Interviewer: How does a nanobody grip a surface that mixes oily side chains, acidic groups and backbone available for hydrogen bonding? That is the problem posed by this DUF503 domain-containing protein from a Syntrophomonadaceae bacterium.

The target sequence is: MLILYGTIEIFMPYSNSLKAKRKIVNSLVDRLRKRVNLSISEVDYHDLWQRSLIGFAIVNSNQKELEKYVTYINDTLFNYFSDIEITAFDYDIISIENN

The starting nanobody is: QVQLVESGGGLVQAGGSLRLSCAVSGRNSNPYFMGWFRQAPGKEREFVAGINYDGDIIYVADSAKGRFTISRDNAKNSVYLQMDSLKPEDTALYYCAAAQAVSRRTVVRPEGYKYWGQGTQVTVSS

Designer: All structures and outcomes here are computed, with no measured affinities behind them. Numbering runs sequentially along each chain, without an antibody scheme.

The binder's CDR1 and CDR2 face a target helix bearing Asn74, Asp75 and Phe78. CDR3 touches that helix too, and reaches the target's Glu85 to Phe89 strand and the loops around Pro13 and Asp83.

Interviewer: The first round combines Y59A in CDR2 with Q100F and R104Y in CDR3. What happens?

Designer: It scores below the starting design. Binder Tyr59 and Arg104 originally lie against target Phe78, and the backbone of binder Gln100 hydrogen-bonds to target Asn74. The variant has no reliable pose, so the cause is unclear.

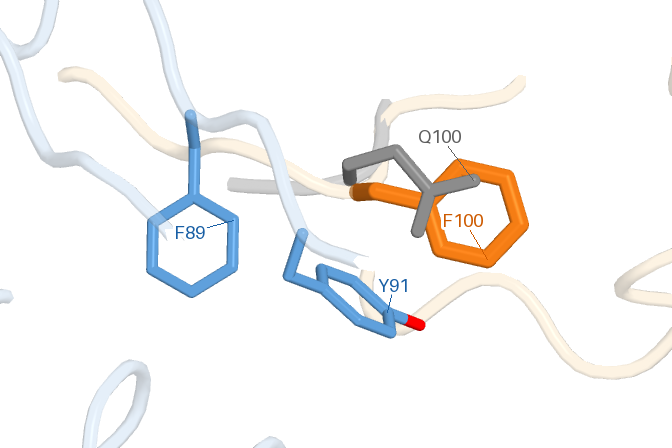
Q100F laid onto the earlier pose near target Phe89 and Tyr91, with the old side chain gray, the new one orange and target residues blue. In every panel, a dashed line is a polar contact in that particular model; the text counts only contacts that most of the models share.

Interviewer: And R105F alone, in CDR3?

Designer: It is predicted to bind worse. Binder Arg105 touches target Pro13 and Asp83, hydrogen-bonds to Tyr14 and forms a salt bridge with Glu85. Phenylalanine cannot make those polar links, and its ring may fit badly, though its placement is uncertain.

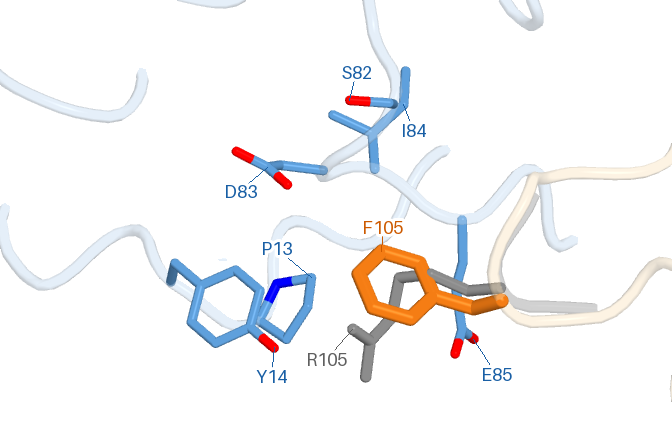
R105F near target Pro13, Tyr14, Asp83 and Glu85.

Interviewer: What about Y59G, R105Y and V107M?

Designer: That is a poorer predicted binder, with no dependable pose. It removes a ring from beside target Phe78, gives up the arginine's salt bridge and lengthens binder Val107, which only grazes Phe78. Their effects cannot be separated.

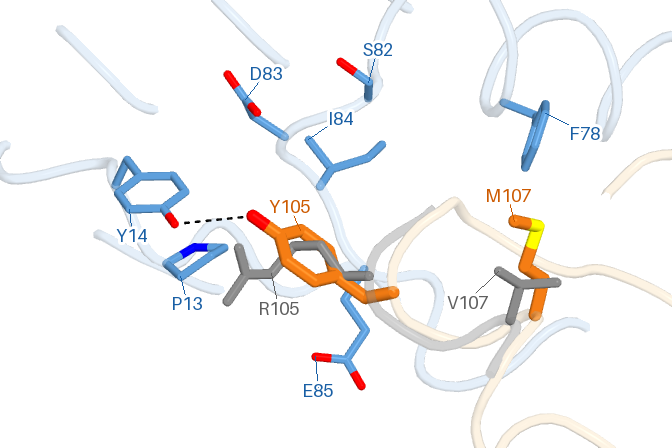
R105Y and V107M with target Pro13, Phe78 and Glu85.

Interviewer: Next come Y53W, A101L and V107L.

Designer: Together they are expected to reduce affinity. Binder Tyr53 brushes target Thr71, while binder Ala101 sits against target Ile86 and Phe89. Every replacement is larger, so crowding is possible, but no trustworthy pose emerges to show it.

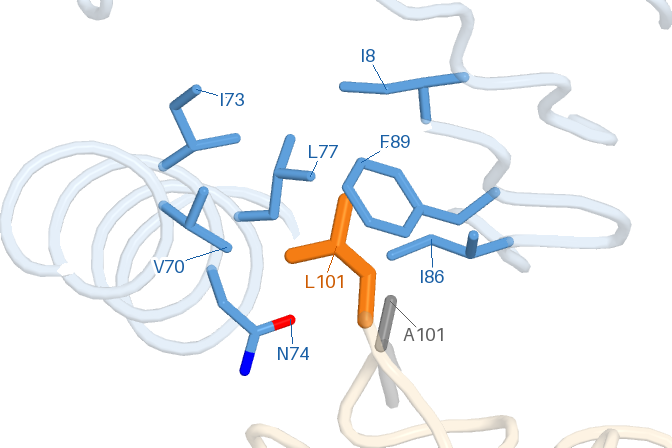
A101L among target Asn74, Ile86 and Phe89.

Interviewer: How does R105L fare?

Designer: It scores far above the starting design and becomes the best design so far. Leucine gives up the polar links to target Tyr14 and Glu85, but still touches Pro13, Asp83 and Glu85 and adds Ile84. Binder Tyr32 and Arg104 also gain hydrogen bonds to the backbone of target Asp75 and Asn79, respectively. I infer that a snug nonpolar fit is worth more here than a salt bridge, which must compete with water.

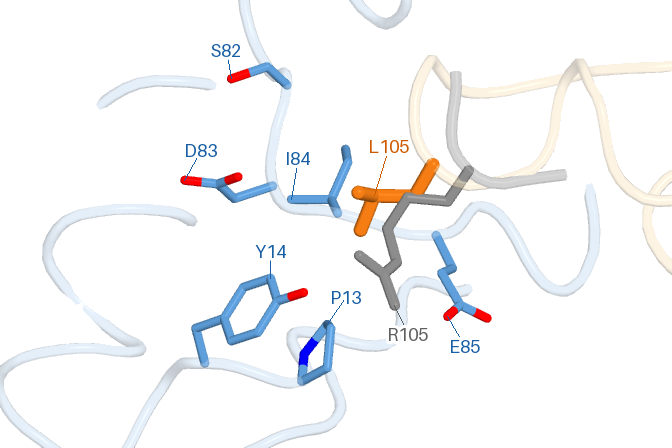
R105L beside target Pro13, Asp83, Ile84 and Glu85.

Interviewer: Building on that, what do Y32P, V102L and L105W do?

Designer: They are predicted to destabilize the complex greatly, and the pose is unresolved. Proline in CDR1 cannot reproduce binder Tyr32's hydrogen bonds to target Asp75. The other changes enlarge binder Val102, beside target Phe78, and put a bulky ring in the leucine's place. Any could contribute.

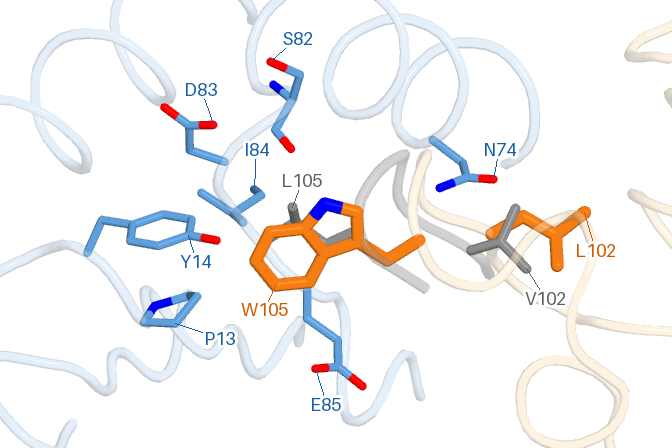
L105W and V102L with target Pro13, Asn74 and Ile84.

Interviewer: And Y53L, A101P and L105R?

Designer: The variant scores below the best design so far. The pose shifts: binder Leu53 meets target Glu67 and Val70, binder Pro101 keeps Phe89 but loses Ile86, and binder Arg105 finds no lasting partner. Binder Arg27 gains a salt bridge to target Asp90, which apparently does not offset losses that include binder Tyr32's hold on Asp75.

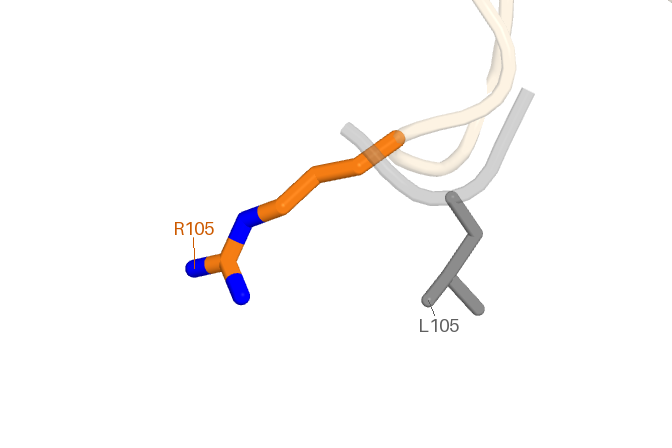
L105R with the old binder laid onto the new pose and no target residue close enough to draw.

Interviewer: The next round has A101V, L105M and R109K.

Designer: It is a much poorer predicted binder. Binder Val101 adds target Asn74, and binder Met105 trades Glu85 for Tyr14. Binder Lys109 fails to keep the arginine's salt bridge to Glu85, and binder Ser103 leaves target Ile86. Lysine's charge may not substitute for arginine's reach and geometry, though that change is not isolated.

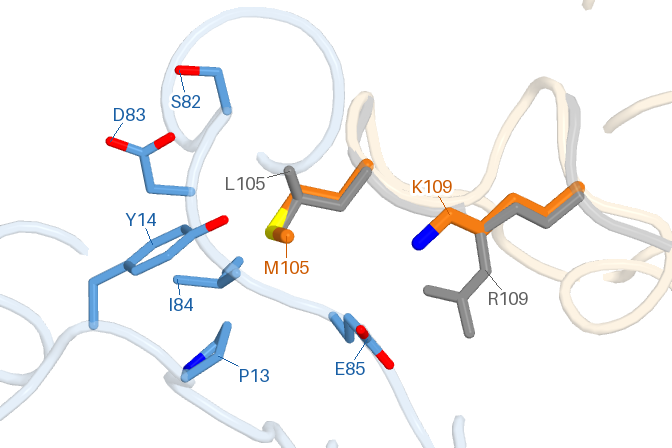
L105M and R109K near target Pro13, Tyr14 and Glu85.

Interviewer: What does R104T do by itself?

Designer: It is predicted to bind far worse. Binder Arg104 lies along target Phe78, Asn79 and Ser82, hydrogen-bonding to the backbone of the first two. Threonine is probably too short for that, although there is no firm pose to check.

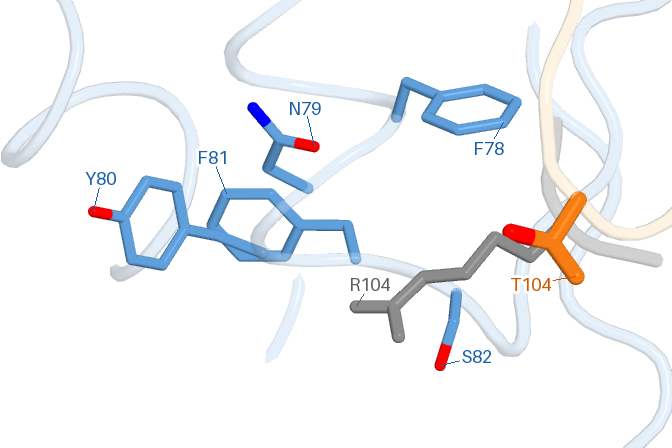
R104T near target Phe78, Asn79 and Ser82.

Interviewer: And A101N, S103V and R104F together?

Designer: They are expected to reduce affinity sharply, and the model cannot place the binder convincingly. Polar asparagine replaces an alanine facing the target's oily Ile86 and Phe89. Binder Ser103, which hydrogen-bonds to the backbone of target Ile84, loses its hydroxyl, and phenylalanine cannot supply Arg104's side-chain hydrogen bonds. Each is a plausible cost.

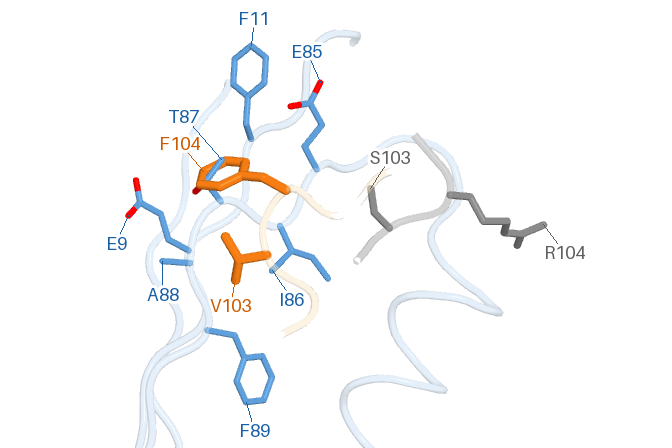
R104F and S103V laid onto the earlier pose near target Phe11, Glu85 and Ile86.

Interviewer: What about R104Y alone?

Designer: It scores far below the best design so far. The tyrosine still touches target Phe78 and Ser82, but the backbone hydrogen bonds disappear. Binder Ile57 and Tyr59 lose Phe78 as binder Ile58 picks it up. A rigid ring seems to unsettle the packing around this helix.

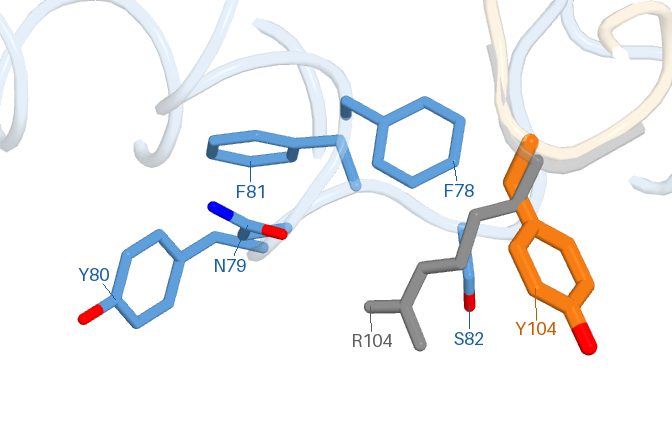
R104Y beside target Phe78, Asn79 and Ser82.

Interviewer: Then come A101Y, L105R and V107L.

Designer: The combination is predicted to bind worse. Binder Tyr101 spreads along target Ile86 to Phe89 and hydrogen-bonds to the Thr87 backbone, while binder Leu107 keeps contact with Phe78. Binder Arg105 regains its salt bridge to Glu85 but lacks leucine's packing on Pro13, Asp83 and Ile84. Binder Ser103 also loses target Ile84 and Ile86.

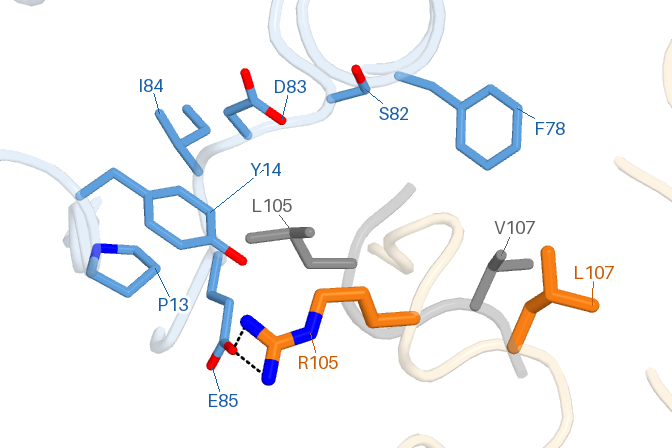
L105R and V107L with target Pro13, Phe78 and Glu85.

Interviewer: And A101Y on its own?

Designer: It is predicted to stabilize the complex, and is carried forward. The tyrosine keeps target Ile86 and Phe89 and adds Ala88, suggesting that a flat ring covers this strand better than a methyl group. The hydrogen bond to target Asn74 passes from the backbone of binder Gln100 to that of Val102. The previous round's setback therefore probably comes from L105R, V107L or both.

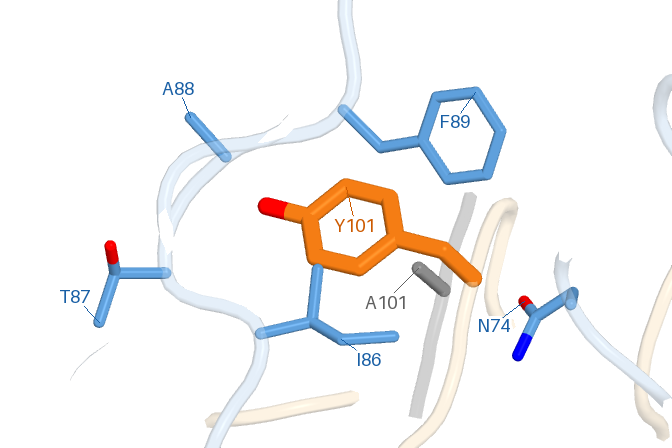
A101Y against target Ile86, Ala88 and Phe89.

Interviewer: With that in place, how does L105I do?

Designer: It is expected to reduce affinity substantially. Isoleucine touches only target Glu85, abandoning Pro13, Asp83 and Ile84, and binder Ser103 loses a hydrogen bond to the Ile86 backbone. The two isomers are similarly oily, so branching next to the backbone probably spoils the fit.

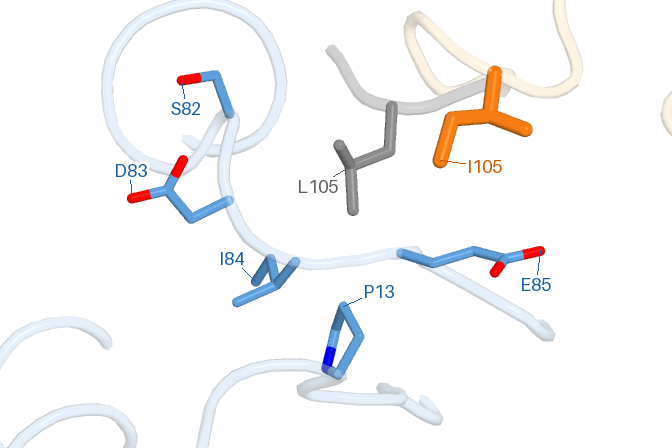
L105I near target Pro13, Asp83, Ile84 and Glu85.

Interviewer: What follows from Y53V, V102A and R104Q?

Designer: This is a better predicted binder, and becomes the best design so far. Binder Val53 now rests against target Thr71, and binder Ala102 keeps valine's contacts with Asn74 and Phe78. Binder Gln104 preserves the hydrogen bond to the Phe78 backbone, so positive charge appears unnecessary there. Binder Phe33 also reaches Phe78, and Ser103 bonds to the target's Ile84 backbone. No single change can take the credit.

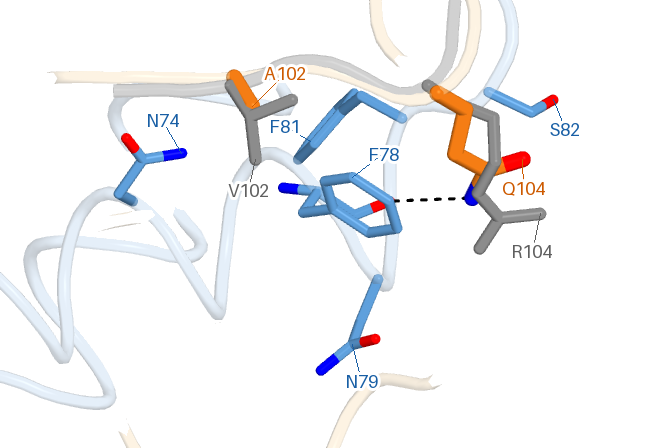
R104Q and V102A with target Asn74, Phe78 and Ser82.

Interviewer: And Y59L?

Designer: It scores about level with the best design so far, and is not kept. Leucine contacts target Phe78 just as tyrosine does, suggesting that nonpolar bulk suffices.

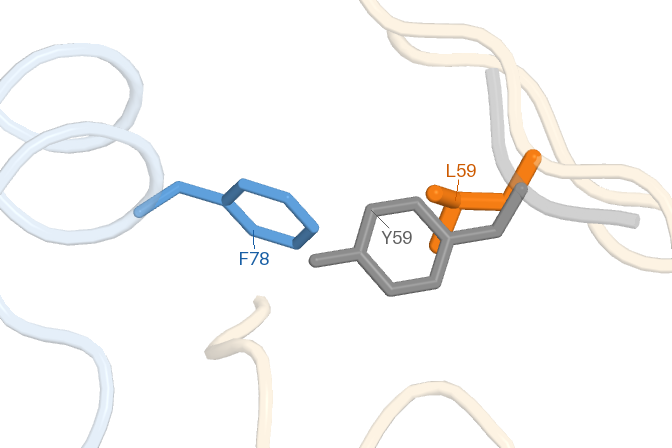
Y59L beside target Phe78.

Interviewer: Which design comes out best overall?

Designer: The one carrying Y53V, A101Y, V102A, R104Q and R105L. It scores far above the start, with a confidently modelled interface.

Its sequence is: QVQLVESGGGLVQAGGSLRLSCAVSGRNSNPYFMGWFRQAPGKEREFVAGINVDGDIIYVADSAKGRFTISRDNAKNSVYLQMDSLKPEDTALYYCAAAQYASQLTVVRPEGYKYWGQGTQVTVSS

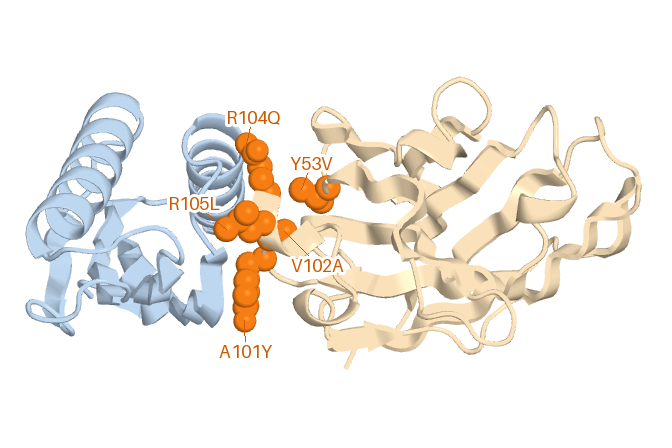
The whole final complex, with the target pale blue, the binder pale orange and side chains that differ from the start as orange spheres.

Interviewer: So what does this target want from a binder?

Designer: The predictions favor leucine at binder position 105, against target Pro13, Asp83 and Ile84, and tyrosine at 101, along the Ile86 to Phe89 strand. Position 104 seems to need a flexible hydrogen-bond donor, such as glutamine or arginine, that reaches the target's Phe78 backbone.

The favored design surrounds the Phe78 ring with binder Phe33, Ile57, Tyr59, Ala102 and Val107, with leucine tolerated at 59. It also keeps polar anchors: binder Tyr32 to target Asp75, Ser103 to the Ile84 and Ile86 backbone, and Arg109 to Glu85.

The predictions argue against threonine or tyrosine at binder position 104, and against arginine, phenylalanine or isoleucine at 105, where shape seems to count as much as oiliness.